User: The target is a flavodoxin-like domain-containing protein from a Hadesarchaea archaeon.

Target sequence: MPAVVVYYSRTGNTKKIAEAIARGAKARCEPVEKAEEVMRGADLFFIGTPVHSFGPSRPILEFLRKTDWSGKKVALFCTYAALGNRRTLRKMAREIEKRGGKVVGEFWCKGRFKFLRKGKPDAEDERKAEEFGRKVVSGQGTS

Starting binder sequence: FKKLFKGLDNYELIYLALAQVIDDMPPEEMNSPESIKKFKENAEDFKELVEENGDEFTEKEKKKIKKFVDSEEGRKELVEFYKMAN

Modelled complex:
């Protein structure tokens, strides 16, 4: 079953993690602005956001709210500086579930912020993200 | 800002957490009425998150950063430091 990774990224943290997840899931990876191009024919999605104002980014939130998630499985991920990772994923999950979707995984990773934490997400973070992508796909394909 | 938090074990993490309160605002508009309102909303969320999810902070650190975001002086200092850090 093909999976798709959809993300928003302002500064590159979330994009880096999205691409690692996509490698593990063997999935096409596109920014949320191009989501329509990849939504057809997929039942499993990875959706990622940076934490903004302690919640999902506006582009991701709007995407979640305008999509019918019936029959779809969604794994969620975010990148954050210090706080708000759990709250962000919880808000995303509520939007998906109220629209018929099923949340099947969660992942988070601290990232670079301005000149601080240069090098984050690092190679270990990417390996964990890749494993998350592989694990979610394996969990859905074992029937 | 530096003086208030210098000497704490988690100085970098404290800065990162405080910066999240204003990071979603355009730097050139951080003193606008809209941004000040957003700051106050984010500050309330910040204080809840520090208590619920702030295991990486000591109780002394939690107390200081919550008090900091409740003051107009704290907001102004954070805005200035954030702009200079770019």
């Amino acid at each position: 079953m093909p999976a798709v990774v959809v993300y928003y990224s302002r500064t590159g943290n979330t994009k880096k993690i999205a691409e690692a997840i996509a490698r593990g899931a063997k999935a096409r990876c596109e920014p949320v602005e191009k989501a329509e191009e990849v939504m057809r024919g997929a039942d499993l999605f990875f959706i990622g956001t940076p934490v903004h104002s302690f919640g999902p980014s506006r582009p991701i939130l709007e995407f979640l709210r305008k999509t019918d998630w019936s029959g779809k499985k969604v794994a969620l991920f975010c990148t954050y500086a210090a706080l708000g990772n759990r709250r962000t994923l919880r808000k995303m999950a509520r939007e998906i579930e109220k629209r018929g979707g099923k949340v099947v995984g969660e992942f988070w990773c601290k990232g670079r912020f301005k000149f601080l934490r240069k090098g984050k997400p690092d190679a270990e973070d990417e390996r964990k993200a890749e494993e998350f992508g592989r694990k979610v796909v394996s969990g859905q394909g074992t029937s | 800002f530096k003086k208030l938090f210098k000497g704490l074990d988690n100085y970098e993490l404290i800065y990162l957490a405080l910066a999240q309160v204003i990071d979603d605002m355009p730097p050139e508009e951080m003193n606008s009425p809209e941004s000040i309102k957003k700051f106050k909303e984010n500050a309330e969320d910040f204080k809840e998150l520090v208590e619920e999810n702030g295991d990486e902070f000591t109780e002394k650190e939690k107390k200081k950063i919550k008090k900091f975001v409740d003051s107009e002086e704290g907001r102004k200092e954070l805005v200035e430091f954030y702009k200079m850090a770019n």

Model: Every structure and effect described here is a computed prediction, not a measurement.

User: What do E12P, L16K and F46H do to the binder?

Model: The modelled interface deteriorates sharply. Originally, binder Glu12 touches target Leu116, Leu16 sits against target Ala81, Phe113 and Leu116, and Phe46 meets target Phe54 and Leu83. The new design cannot be placed reliably. Proline may disturb the first helix, while lysine and histidine probably suit those nonpolar surfaces poorly.

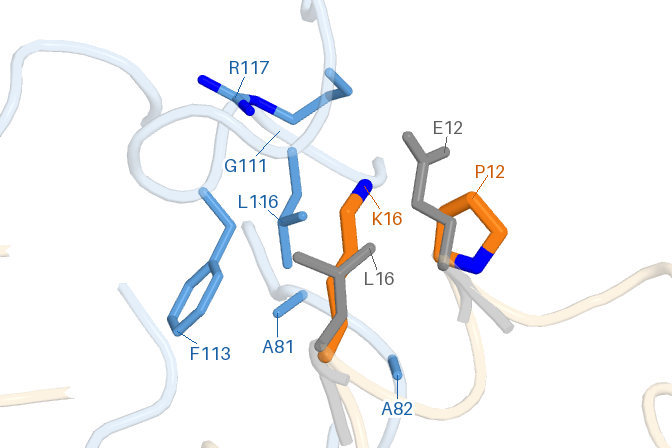
L16K and E12P near target Phe113 and Leu116, with old side chains gray, new ones orange and target residues blue. Only one of the repeated predictions is pictured each time, with dashes for its possible hydrogen bonds; the description keeps to bonds found in a majority of the models.

User: What about Y15V, L49Y and A85F?

Model: The calculation strongly disfavors them. Binder Val15 lacks the tyrosine's contact with target Leu116, and Tyr49 keeps target Phe54, Leu83 and Arg87 but loses Gly84. Binder Phe85 rests on target Phe115, which alanine only grazed, but this apparently cannot offset the lost packing.

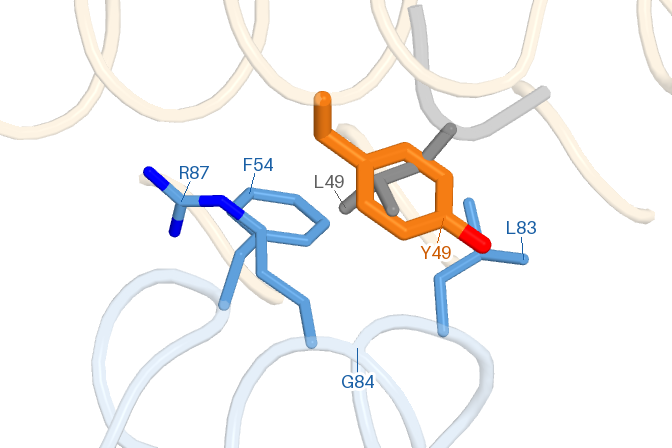
L49Y beside target Phe54, Leu83, Gly84 and Arg87.

User: And D45T with Y82W?

Model: The modelled interface improves, and this design becomes the parent sequence. Binder Thr45 gives up aspartate's salt bridge to target Arg87, but still touches it and adds Phe54. In the binder's fourth helix, Trp82 keeps tyrosine's contact with target Lys114 and also reaches Phe113. Covering both aromatic rings plausibly helps, though neither change can be credited alone.

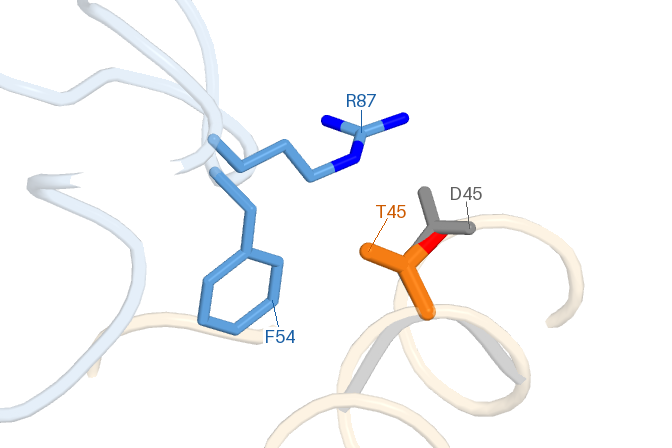
D45T beside target Phe54 and Arg87.

User: How do V50I and E56D fare on that parent sequence?

Model: They are disfavored. Binder Ile50 leans on target Leu83, which valine only brushed, while the shorter Asp56 loses glutamate's salt bridge to target Lys110. These contacts do not settle which change is responsible.

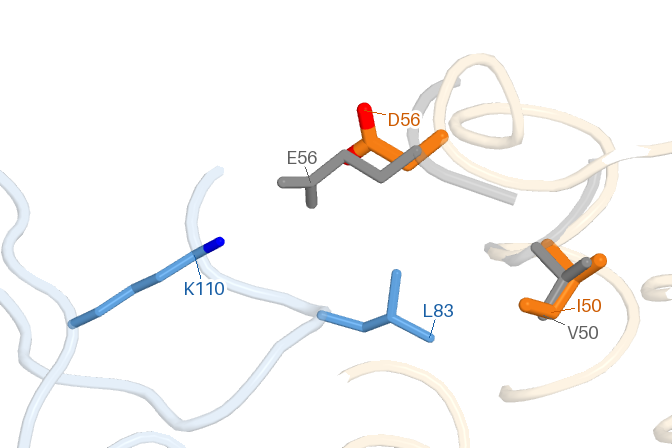
V50I and E56D with target Leu83 and Lys110.

User: What happens with D23N and D24Q?

Model: The modelled interface deteriorates. Both aspartates in this binder loop engage target Arg10, and Asp24 also hydrogen-bonds to target Ser53. The neutral amides still touch target Phe113 and His52 but lose those polar links, and binder Asn42 lets go of Ser53 too. The thinner hydrogen bonding may explain the decline.

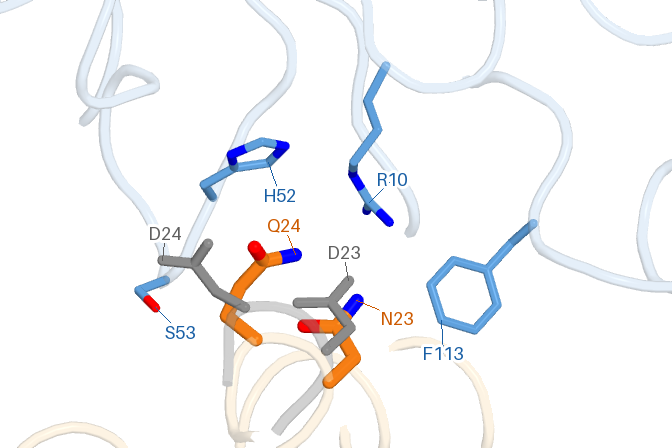
D24Q and D23N near target Arg10, His52, Ser53 and Phe113.

User: What about L16M, V21L and L49V?

Model: This design is heavily disfavored. Binder Met16 trades target Ala81 for Arg117, Leu21 stays on target Phe54, and the shorter Val49 no longer reaches target Arg87. Binder Asn42 again loses target Ser53. All three positions remain hydrophobic, which suggests that shape matters too.

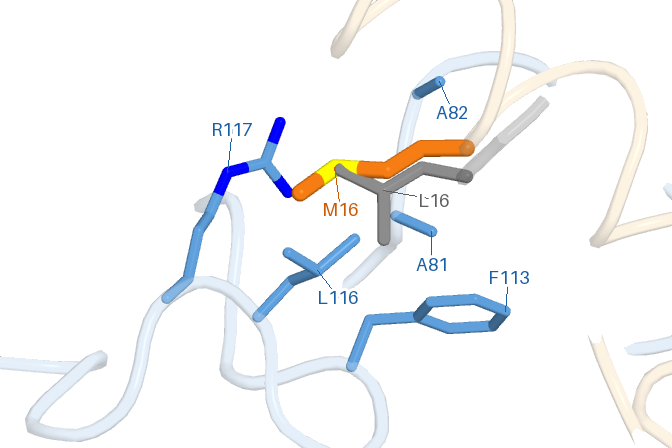
L16M among target Ala81, Phe113, Leu116 and Arg117.

User: And N42T with T45I?

Model: The calculation disfavors the pair. In the binder's second helix, Thr42 touches target Ser53 and Phe54 but lacks asparagine's hydrogen bond to Ser53. Binder Ile45 meets target Phe54 and Arg87, as threonine did. Either the missing bond or the added bulk could be the cost.

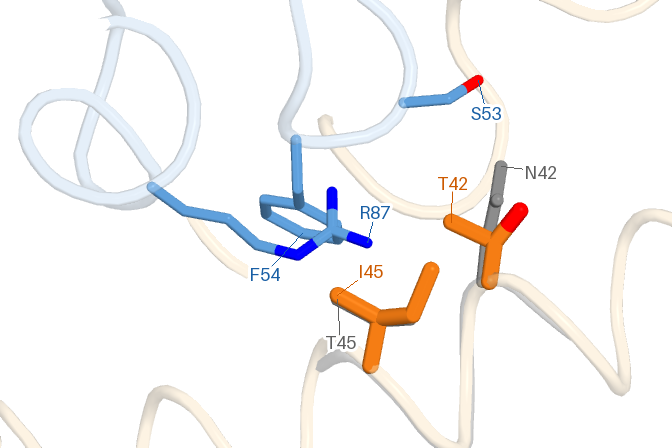
T45I and N42T beside target Ser53, Phe54 and Arg87.

User: What do L16I and V21L do?

Model: They make the modelled interface deteriorate. Binder Ile16 keeps leucine's partners and adds target Ala82, but Leu21 only skims target Phe54, where valine sat closely. Binder Asp24 loses its salt bridge to target Arg10, and Asn42 its hydrogen bond to target Ser53, so the new shapes may shift how the binder sits.

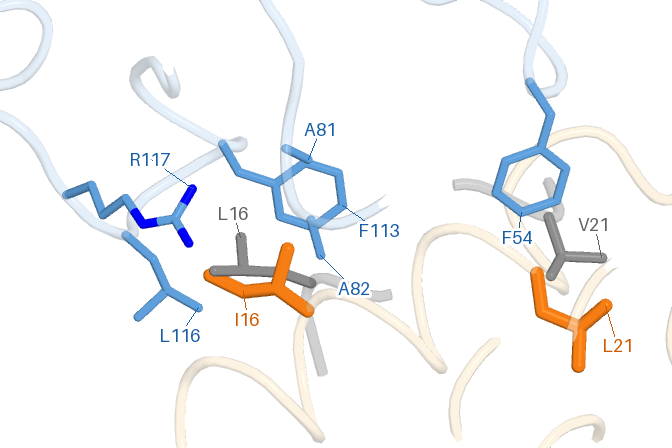
L16I and V21L with target Phe54, Ala82, Phe113 and Leu116.

User: How about L16I, Q20H and L49E?

Model: They are strongly disfavored, and no dependable placement emerges. In the parent sequence, Gln20 hydrogen-bonds to the backbone of target Ala82 and Leu83, while Leu16 and Leu49 cover nonpolar patches. Histidine may not reproduce those bonds, and glutamate would bring charge next to target Phe54 and Leu83.

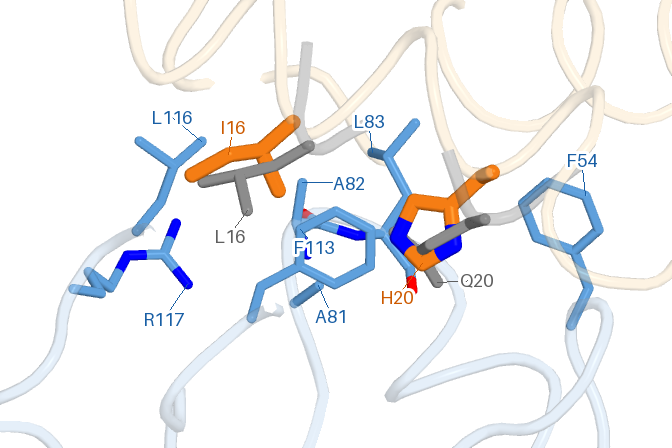
Q20H and L16I near target Phe54, Ala82, Leu83 and Phe113.

User: And Q20F, D23T and T45S?

Model: The modelled interface deteriorates severely, leaving the new contacts uncertain. Phenylalanine cannot make the side-chain hydrogen bonds of binder Gln20, a likely cost. The other changes may also disturb binder Asp23's contacts with target Arg10 and Phe113, and Thr45's with target Phe54 and Arg87.

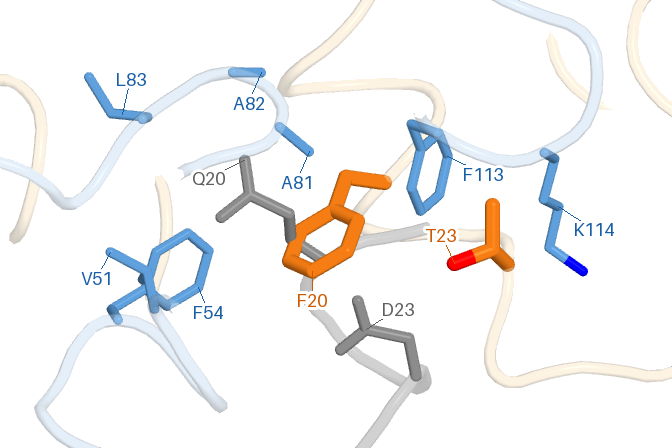
Q20F and D23T near target Phe54, Ala82, Leu83 and Phe113.

User: What follows from L16K, A19L and D23P?

Model: A large deterioration of the modelled interface. Binder Lys16 loses target Ala81 and Phe113 and lies near target Arg117, where like charges probably repel. Binder Leu19 touches target Phe113 as alanine did, but Pro23 keeps none of aspartate's contacts.

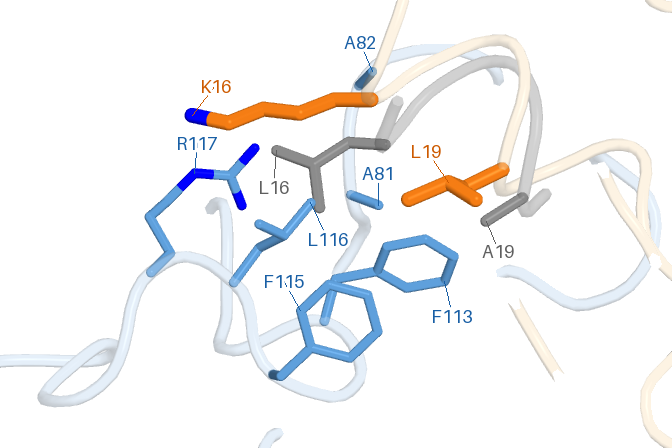
L16K and A19L near target Phe113, Leu116 and Arg117.

User: What about A17P and F46I?

Model: The calculation disfavors them by a wide margin. Binder Pro17 presses on target Ala82 and Leu83, which alanine only brushed, and Ile46 retains target Phe54 and Leu83. However, proline lacks the backbone NH that a helix uses for hydrogen bonding, and isoleucine may fill the aromatic ring's space poorly.

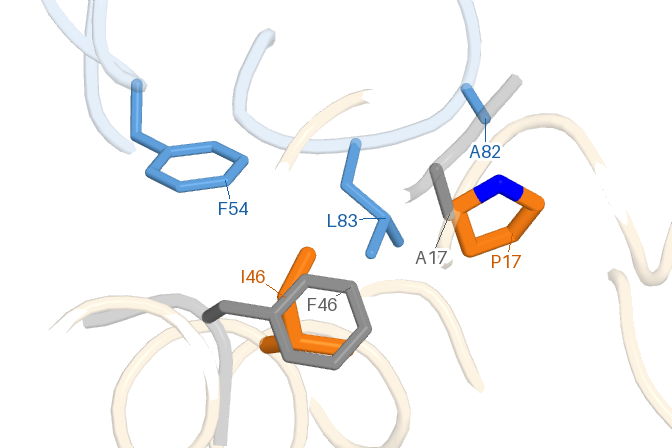
F46I and A17P beside target Phe54, Ala82 and Leu83.

User: And T45F with N86Y?

Model: The modelled interface deteriorates greatly. Binder Phe45 keeps threonine's partners, but nearby Asn42 loses target Ser53, perhaps through crowding. At the binder's end, Tyr86 lacks asparagine's hydrogen bond to target Lys114, and Trp82 comes off target Phe113.

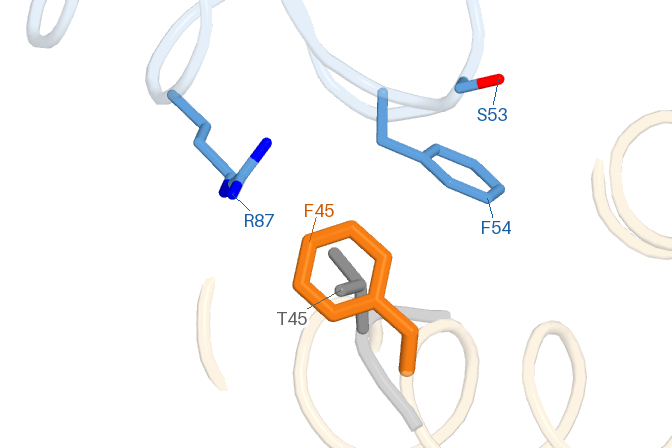
T45F beside target Ser53, Phe54 and Arg87.

User: How do E12K, Y15R and E56L fare?

Model: The calculation favors them, and all three join the parent sequence. Binder Lys12 loses target Leu116, and Arg15 only grazes target Phe115 and Leu116, where tyrosine packed. Binder Leu56 gives up the salt bridge to target Lys110 and brushes Leu83. Meanwhile, binder Ala17, Gln20 and Asn53 settle against Leu83. The changed residues' own contacts do not explain the gain, which may come from this closer fit.

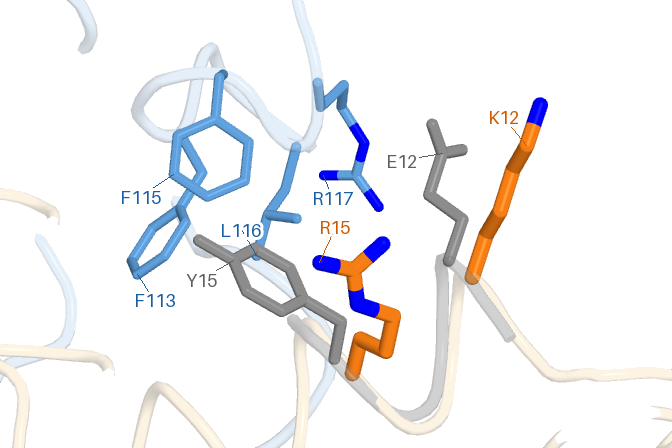
Y15R and E12K near target Phe115, Leu116 and Arg117.

User: What do A17M and F57Y do from there?

Model: They are strongly disfavored. Binder Met17 touches target Leu83 as alanine did, but Tyr57 loses phenylalanine's faint contact there. Binder Asn53 also leaves Leu83, and Leu13 leaves target Ala82. Methionine may be too large for this space.

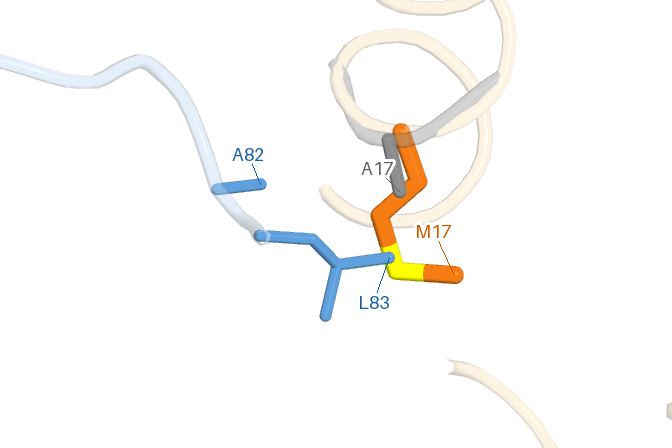
A17M beside target Ala82 and Leu83.

User: What about T45E, L49E and A85I?

Model: The modelled interface deteriorates steeply. Binder Glu45 leaves target Arg87 and pairs with Lys91. Binder Glu49 keeps leucine's partners, adding a salt bridge to target Arg87 and a hydrogen bond to Gly84's backbone. Binder Ile85 meets target Lys114 and Phe115 more fully than alanine. Stripping water from two carboxylates beside target Phe54 may cost more than these contacts repay.

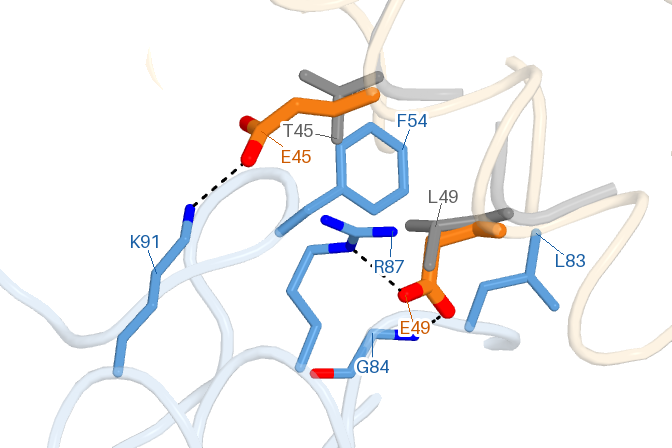
L49E and T45E with target Phe54, Leu83, Gly84, Arg87 and Lys91.

User: And D24A with L49E?

Model: This pair is heavily disfavored. Binder Ala24 keeps target His52 but loses aspartate's hydrogen bond to Ser53. Binder Glu49 again bonds to target Gly84, yet places charge against Phe54 and Leu83, where leucine seems the better match.

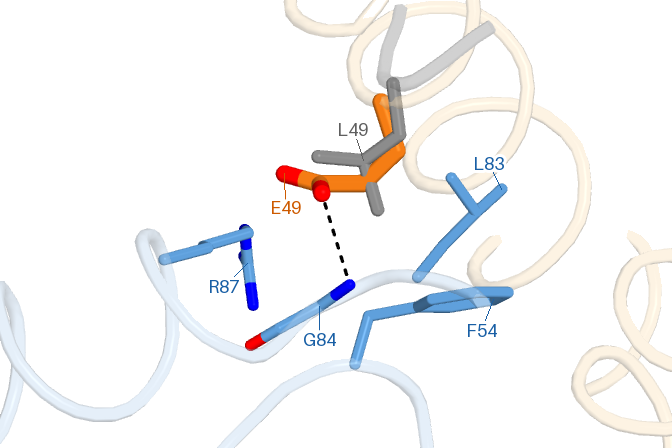
L49E beside target Phe54, Leu83, Gly84 and Arg87.

User: Which design comes out best overall?

Model: The one carrying D45T, Y82W, E12K, Y15R and E56L. It is favored over the start, and its interface is confidently predicted.

Final sequence: FKKLFKGLDNYKLIRLALAQVIDDMPPEEMNSPESIKKFKENAETFKELVEENGDLFTEKEKKKIKKFVDSEEGRKELVEFWKMAN

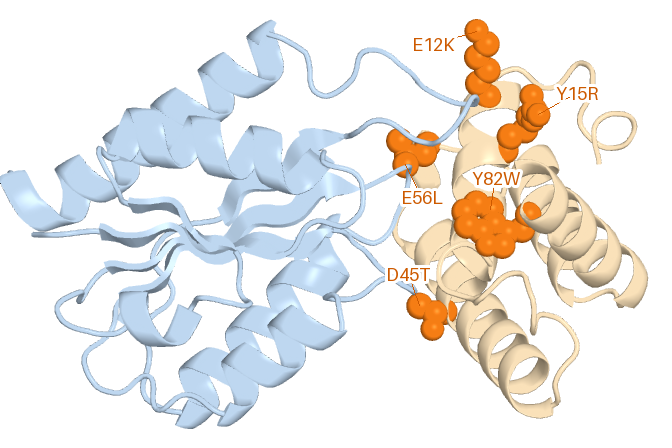
The final complex, with the target pale blue, the binder pale orange and side chains that differ from the start as orange spheres.

User: What does this target want from a binder?

Model: The predictions favor close coverage of two nonpolar patches, although the changes come in groups, so single-position preferences are inferences. Around target Phe54 and Leu83, the binder does best with small Ala17, compact Thr45 and hydrophobic Val21, Phe46 and Leu49. Along target Phe113 to Leu116, it uses aliphatic Leu16 and Ala19 with aromatic Phe81 and Trp82.

The favored designs also keep their hydrogen bonds: binder Gln20 to the backbone of target Ala82 and Leu83, binder Asp24 and Asn42 to target Ser53, and binder Asn86 to target Lys114. Salt bridges to target Arg87 and Lys110 appear dispensable, and binder positions 12 and 15 accept positive charge.

The predictions argue against charge at binder positions 16 and 49, rings at 20, bulk at 17 and 45, and proline in or just after the first helix. Extra contacts alone do not make a design favored.